The target is a MarR family transcriptional regulator from Chloroflexota.

Target sequence: MKEELIEKVIKSRRHMNRFIREGSVESWINLNLTIPQMKCLSYISQHGKTNLSGLAAGINVTPANVTGIVDRLVAQGFVTRNPDSADRRVIWLGVTEIGESTLSNLREGRSGKMRELLECLSDNELSIVSQSFDILAGAVNKLKESDDGND

Starting minibinder sequence: SPPATEDEEDDVADAVLDALDKILFSGLIDTPEDLFDRMADFLEERYGSPEAVEAFRRLARGEDVSGYVAQRTPPAVAVGTLMKLAPALKKKFN

Structure prediction before any mutation:
């Protein structure tokens, strides 16, 4: 019956979600990246190019506090200090490739566990899963067309 | 309220973890109090349970809330999920 199939799909999704969500929190807990460090890293990434003064003002903390956080981020390989080409007394902060990858994973945290799950599947199994998600994406579009339709 | 079924417990745990992901990785959290305030808002909005918010407040103070969690109502399951994660999350606010 349709109702039984719906319940089976919902139950399977719950099982998968439990794995994905637990892994997301576990992944971050095991990283050597605290909340203050993540806030600084995110700000530098979002603003592209900033110095310590801009960062301190942008996240509303003292220069002394932000210097300590940045020092740790540099030591961990997430942030770089780059002298300005025209005035070497000016130091610009940047996010490393590892730092950008880490932010991307945390922003989509559950997506990283989803990739791990999918990488366990055969090509044939991936094709079946892909078709299933295509069906669901089509259903979303159907619902959006109903919302955008004549009121 | 009746105790949650196993499926309801899974749904509650998923909702709490989803809220945590959104709150923690928003870039807006500085202190444990910031996290507490936003999670308390989530519990109030989702469950409308003053008892659950108070139990969470007690948990944030380091008090034992096992008696409330043992009720296994949907809001009690939410607090129980937070109780399991609280020690590890507190370490992140250095």
């Amino acid at each position: 019956m349709k109702e039984e199939l719906i319940e089976k799909v919902i139950k399977s999704r719950r099982h998968m979600n439990r794995f994905i969500r637990e892994g997301s929190v576990e992944s971050w807990i095991n990283l050597n990246l605290t909340i203050p460090q993540m806030k600084c890293l995110s700000y530098i990434s979002q603003h592209g190019k900033t110095n310590l003064s801009g960062l301190a003002a942008g996240i509303n903390v003292t220069p002394a506090n932000v210097t300590g956080i940045v020092d740790r981020l540099v030591a961990q390989g997430f942030v770089t200090r780059n002298p300005d080409s025209a005035d070497r007394r000016v130091i610009w902060l940047g996010v490393t490739e590892i730092g950008e990858s880490t932010l991307s994973n945390l922003r989509e945290g559950r997506s990283g566990k989803m990739r791990e799950l999918l990488e366990c599947l055969s090509d044939n199994e991936l094709s079946i899963v892909s078709q299933s998600f295509d069906i669901l994406a089509g259903a979303v579009n159907k619902l959006k067309e109903s919302d955008d339709g004549n009121d | 309220s009746p105790p949650a079924t196993e499926d309801e417990e899974d749904d509650v745990a998923d909702a709490v973890l989803d809220a945590l992901d959104k709150i923690l990785f928003s870039g807006l959290i500085d202190t444990p109090e910031d996290l507490f305030d936003r999670m308390a808002d989530f519990l109030e909005e989702r469950y409308g349970s003053p008892e659950a918010v108070e139990a969470f407040r007690r948990l944030a103070r380091g008090e034992d809330v096992s008696g409330y969690v043992a009720q296994r109502t949907p809001p009690a399951v939410a607090v129980g999920t937070l109780m399991k994660l609280a020690p590890a999350l507190k370490k992140k606010f250095n």

All structures and binding effects are predictions from computed models of the interface, not measurements.

Trial 1 makes D14G/L24Y in the binder's first helix, where D14 grazes target R14, N17, R18 and R21, and L24 rests on target W28. Predicted binding is essentially unchanged, and the starting sequence remains the working design. Y24 reaches target I35 and M38 as well as W28, but binder K92 loses contact with target I29, so gains and losses may cancel.

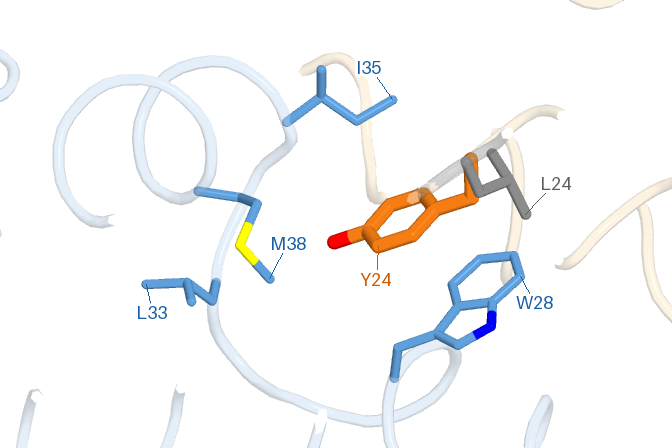
L24Y is shown with the old side chain gray, the new one orange, and target W28, L33, I35 and M38 blue. Throughout, dashed lines are the polar contacts of just the one model drawn; the text follows the consensus of the predictions, so the two can differ.

Trial 2, F25A, removes a ring that lies against target W28, M38 and L106. Its computed effect is to weaken binding. The variant has no reliable pose, and alanine is probably too small for this hydrophobic patch.

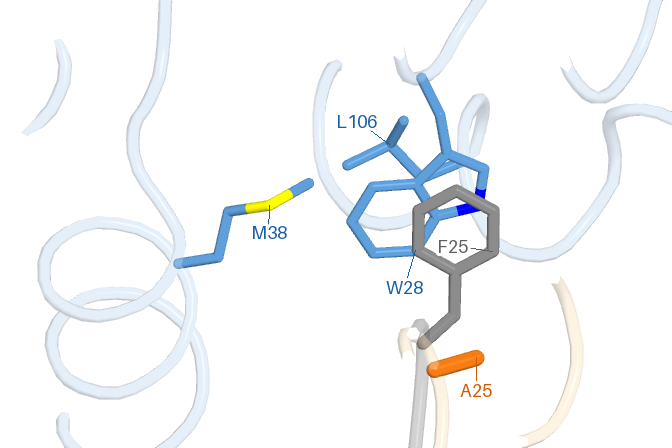
F25A is shown with target W28, M38 and L106.

Trial 3, D21E, lengthens a side chain that forms a salt bridge with target R110. The swap is predicted to give a stronger binder, which becomes the working design. E21 keeps the bridge, meets target S24 and V25, and hydrogen-bonds to the target backbone at V25 and R110. The extra reach apparently outweighs the like charge of nearby target E26.

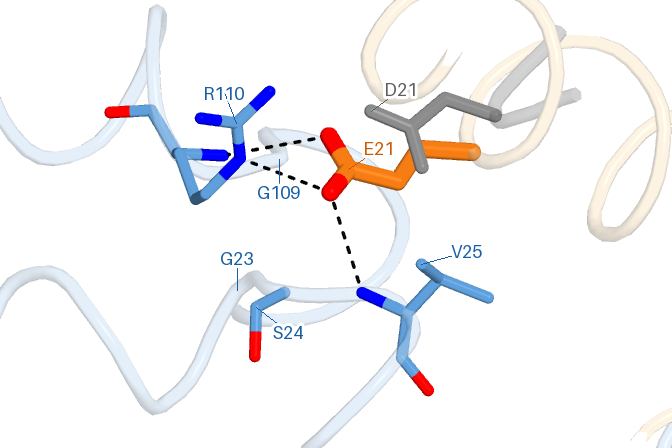
D21E is shown with target S24, V25 and R110.

Trial 4, D14N, neutralizes an aspartate that now has a salt bridge and a backbone hydrogen bond to target R110. The prediction is a large impairment. No dependable pose emerges, possibly because this arrangement relies on the charge pair.

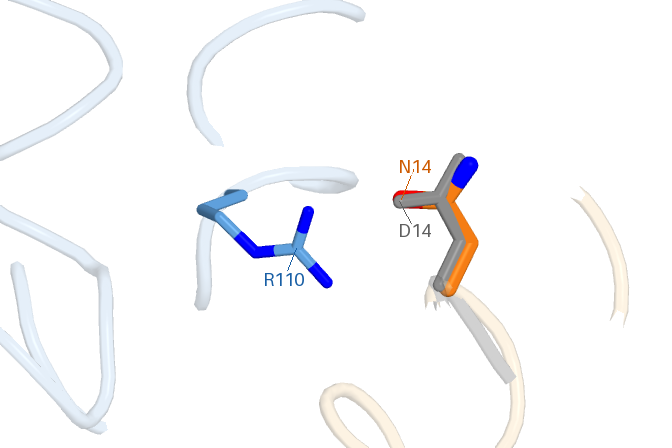
D14N is overlaid on the earlier pose beside target R110.

Trial 5 combines T5S/F25A/N94Q. T5 has no steady contact, F25 sits on target W28, M38 and L106, and N94 brushes target T34 and P36. The variant is modelled to bind far less tightly than the working design. Its placement is uncertain; F25A is a likely contributor given trial 2, though the other substitutions may add to the loss.

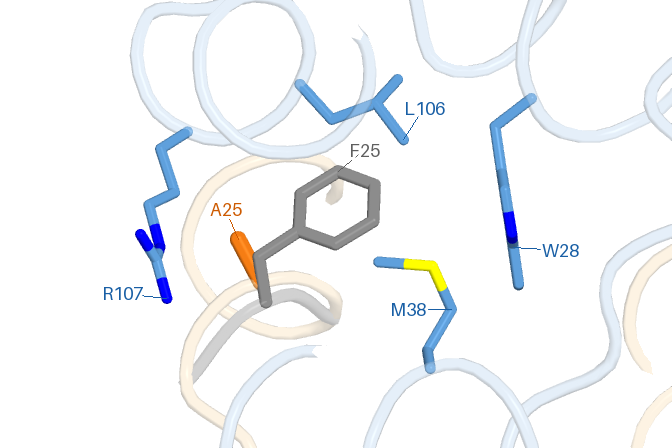
F25A is overlaid on the earlier pose beside target W28, M38, L106 and R107.

Trial 6, D14E/L24D/F93Q, alters residues that contact target R110, W28 and I35, respectively. The variant is expected to show much weaker binding. It cannot be placed reliably. Polar groups facing tryptophan and isoleucine are plausibly costly, but the individual effects are not separable.

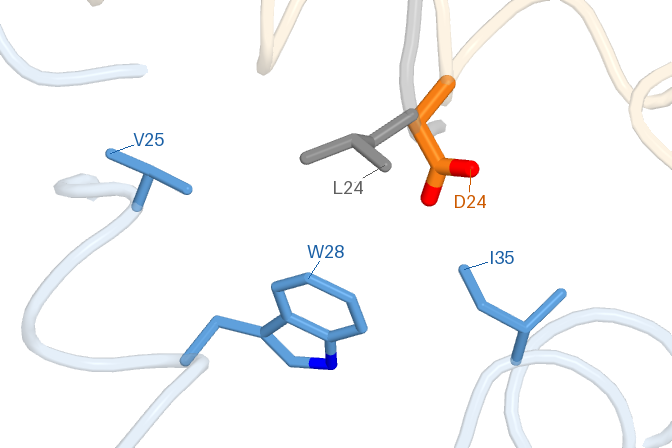
L24D is overlaid on the earlier pose beside target V25, W28 and I35.

Trial 7 makes D14N/I29L/L59W. D14 pairs with target R110, binder I29 skims target I35 and K39, and L59 has no consistent partner. Predicted binding is weakened relative to the working design. Binder L29 gains a backbone hydrogen bond to target K39, but N14 only grazes target R21, and binder K92 loses its bond to the backbone of target W28. The lost salt bridge may go uncompensated.

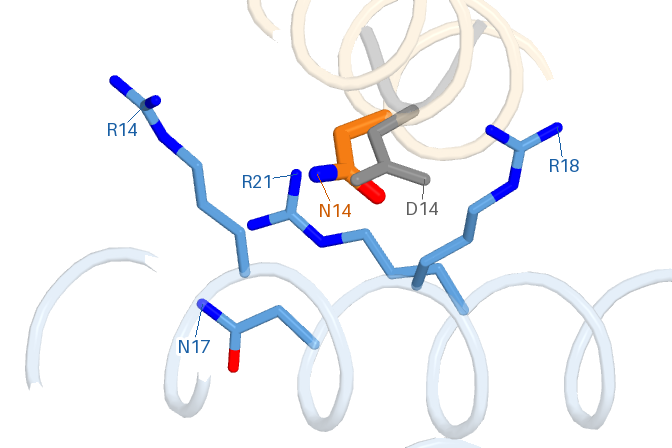
D14N is shown with target R14, N17, R18 and R21, with the old binder overlaid on the new pose.

Trial 8, D14N/G27L, changes the same partner of target R110 and a loop glycine lying lightly against target K39. Together they are predicted to strengthen binding, and both enter the working design. The pose shifts: L27 packs against target M38 and K39, while N14 hydrogen-bonds to target R21 and the backbone of target R14 and R18. Only G27L distinguishes this variant from trial 4, so the leucine probably supports a pose in which asparagine finds partners.

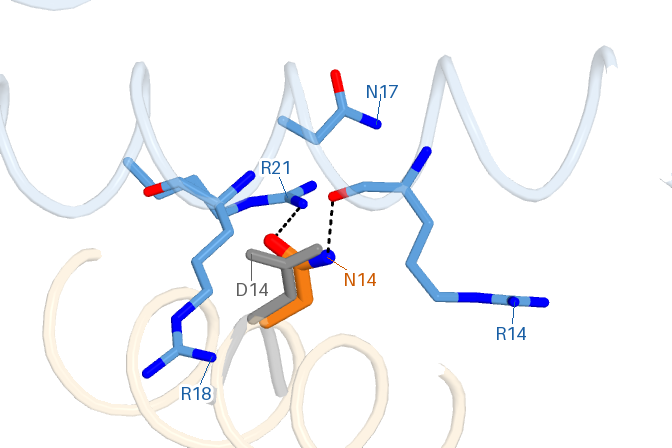
D14N is shown with target R14, N17, R18 and R21, with the old binder overlaid on the new pose.

Trial 9 makes D10E/E21K/L28Y. D10 and E21 form salt bridges with target R18 and R110, respectively, and L28 just reaches target K39. These swaps are expected to leave a far weaker binder. Both bridges disappear, although E10 still lies against target R14 and R18, and K21 bonds to the backbone of target L106. Charge reversal near an arginine is a plausible cause, but is not tested alone.

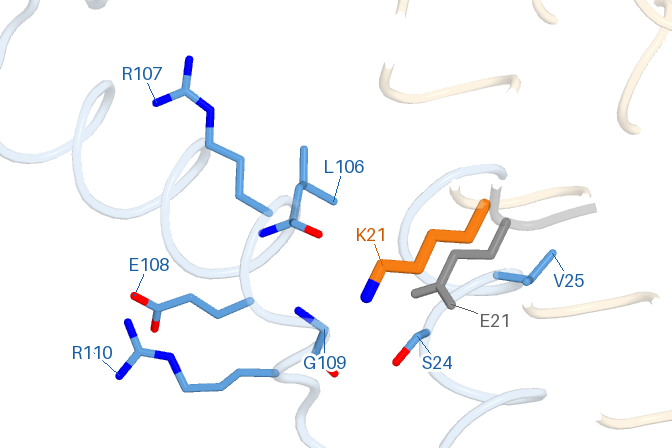
E21K is shown with target S24, V25, L106 and R110.

Trial 10 makes E6Q/L27D/A88F. E6 brushes target K11, L27 covers target M38 and K39, and A88 sits against target I29. The models indicate a severe impairment. With no trustworthy pose, lost hydrophobic packing at position 27 and crowding at position 88 are only possible explanations.

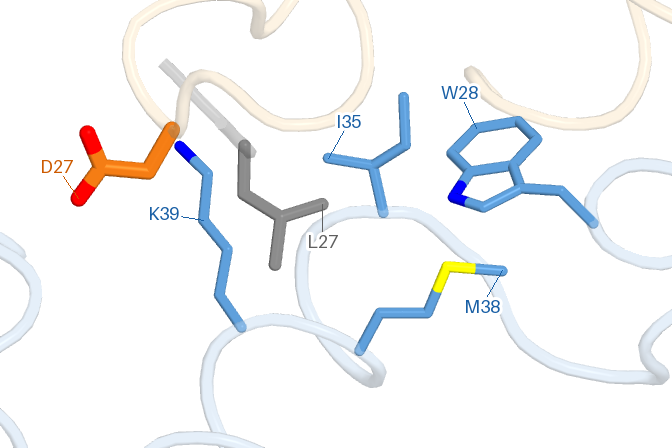
L27D is overlaid on the earlier pose beside target W28, I35, M38 and K39.

Trial 11, K92L, replaces a fourth-helix lysine that lies along target W28, I29 and I35 and hydrogen-bonds to the target backbone at I29, L31 and L33. The variant is predicted to bind much less tightly. No convincing pose is found. Leucine has no amino group to offer backbone carbonyls, which likely removes an anchor.

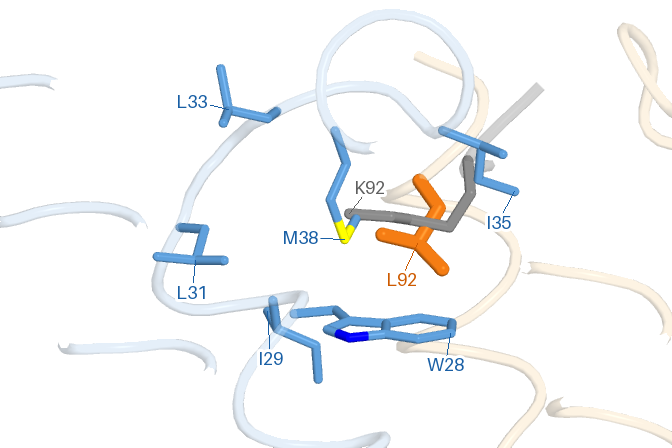
K92L is shown with target W28, I29, L31, L33 and I35.

Trial 12, L27P, changes the leucine that contacts target M38 and makes a backbone hydrogen bond to target K39. Far weaker binding is expected. The pose is unresolved; proline may distort the loop, and it lacks both leucine's reach and a backbone amide hydrogen.

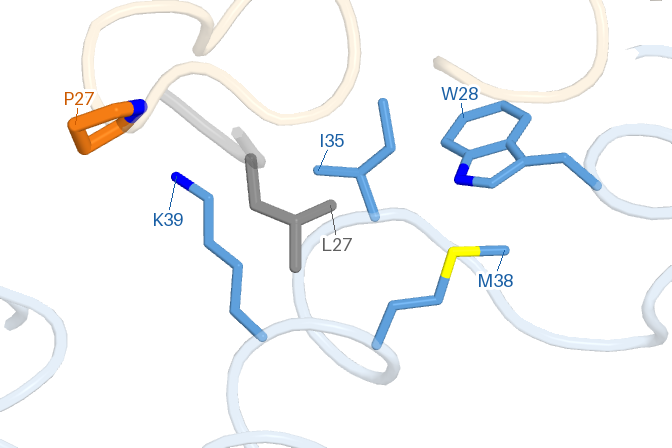
L27P is overlaid on the earlier pose beside target W28, I35, M38 and K39.

Trial 13 makes F25E/L27G, where F25 rests on target W28 and L106, and L27 on target M38 and K39. Computed binding is greatly weakened. The binder has no well-defined placement, perhaps because a charge enters one hydrophobic contact while the neighboring one loses its side chain.

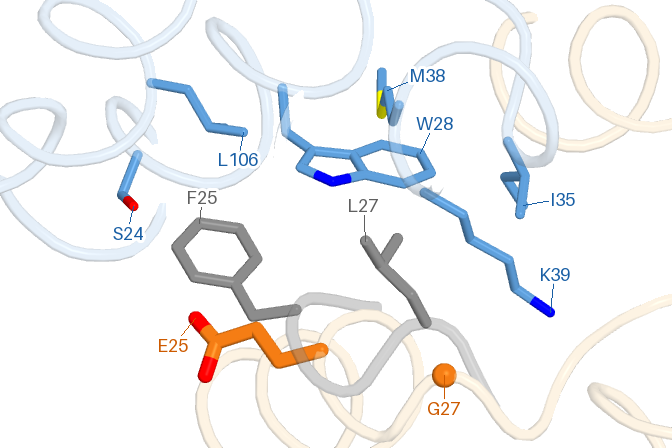
F25E/L27G is overlaid on the earlier pose beside target W28, M38, K39 and L106.

Trial 14, F25V, puts a small branched side chain in place of the ring on target W28 and L106. Its predicted effect is to strengthen binding, and it joins the working design. Binder V25 packs against target R107. Taken with the alanine and glutamate variants, this suggests that the position needs some hydrophobic bulk but no aromatic ring.

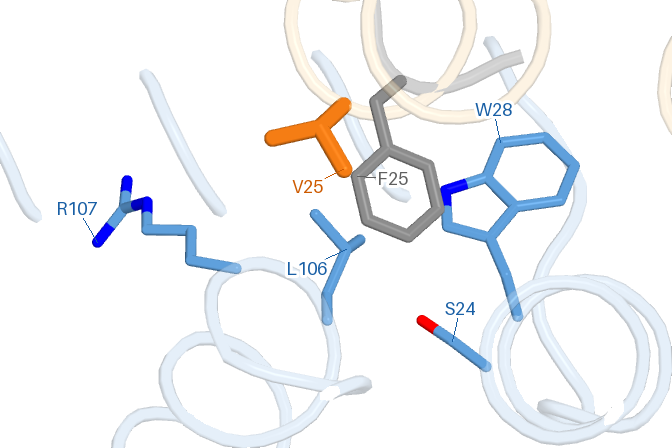
F25V is shown with target S24, W28, L106 and R107.

Trial 15 makes L17E/E21T/V25L. Binder L17 lies on target R21 and E22, E21 bonds to target S24 and R110, and binder V25 meets target R107. The swaps are predicted to leave a much weaker binder. In a shifted pose, E17 takes over the bridge to target R110, T21 and L25 contact target L106, and binder D7 loses target K11 and R14. Moving the acid along the helix may pull the helix's beginning off the target.

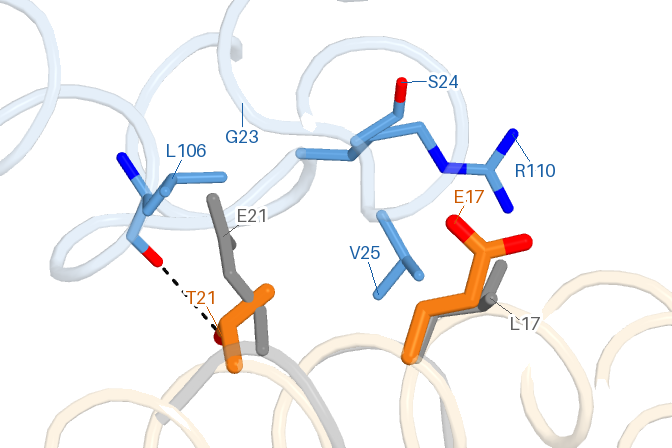
L17E/E21T is shown with target S24, V25, L106 and R110, with the old binder overlaid on the new pose.

Trial 16 makes V69P/M83V/L85H. Of these residues only L85 has a steady contact, with target V25. The prediction is an improvement, and all three substitutions enter the working design. H85 keeps that contact, adds target I29 and hydrogen-bonds to target E22, while binder L20 and L89 gain packing on target V25 and W28, respectively. Histidine seems suited to this boundary between polar and hydrophobic surface, although P69 and V83 could contribute without touching the target.

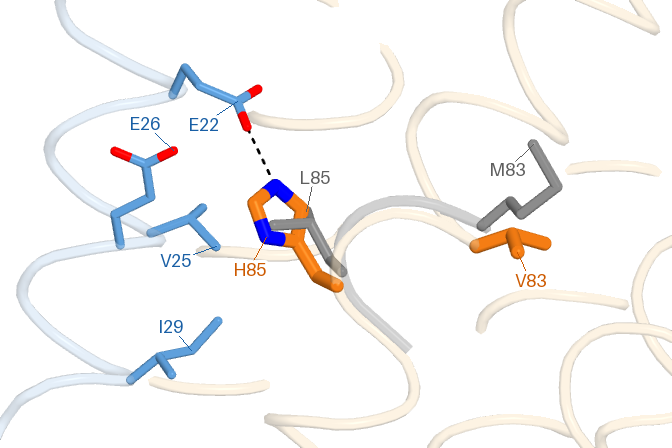
M83V/L85H is shown with target E22, V25, E26 and I29.

Trial 17, K92E, reverses the charge of the lysine bonded to the target backbone at I29, L31 and L33. The variant is expected to show far weaker binding than the working design. It yields no reliable pose. As with leucine, the side chain cannot donate hydrogen bonds to backbone carbonyls, and its negative charge probably repels them.

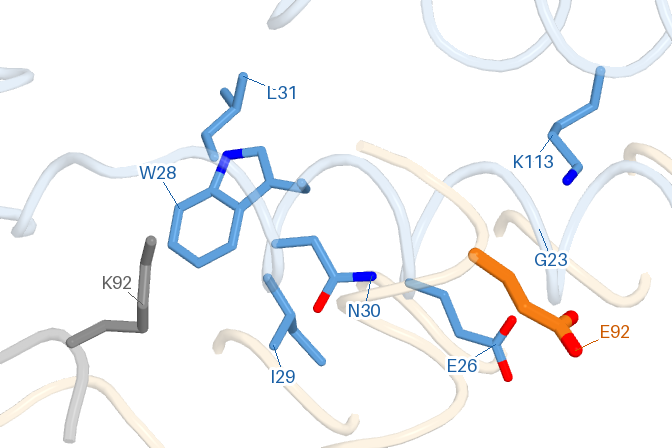
K92E is overlaid on the earlier pose beside target W28, I29, N30 and L31.

The best design is that of trial 16, which carries D14N/D21E/F25V/G27L/V69P/M83V/L85H. Its interface is modelled with confidence, and it is predicted to bind far better than the starting design.

Final sequence: SPPATEDEEDDVANAVLDALEKILVSLLIDTPEDLFDRMADFLEERYGSPEAVEAFRRLARGEDVSGYPAQRTPPAVAVGTLVKHAPALKKKFN

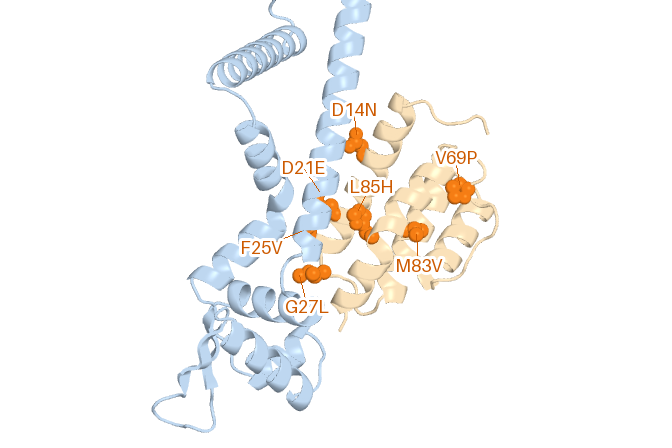
The final complex is shown with the target pale blue, the binder pale orange and the substituted side chains as orange spheres.

The predictions favor a binder whose first helix presents acids to the target's arginines: D10 to R18, D18 to R21 and R110, and glutamate in preference to aspartate at position 21 to R110. Asparagine at binder position 14 is favored only alongside leucine at 27, which covers target M38 and K39. Hydrophobic side chains suit binder positions 24, 25 and 93, facing target W28, L106 and I35, respectively, with valine preferred at 25. On the fourth helix, the models favor keeping K92 against the target backbone from I29 to L33 and, less certainly, placing histidine at 85 near target E22.

They disfavor leucine or glutamate at binder position 92, alanine at 25 and proline at 27. On the weaker evidence of combined substitutions, they also argue against losing the acid at 21 or introducing one at 24, 25 or 27.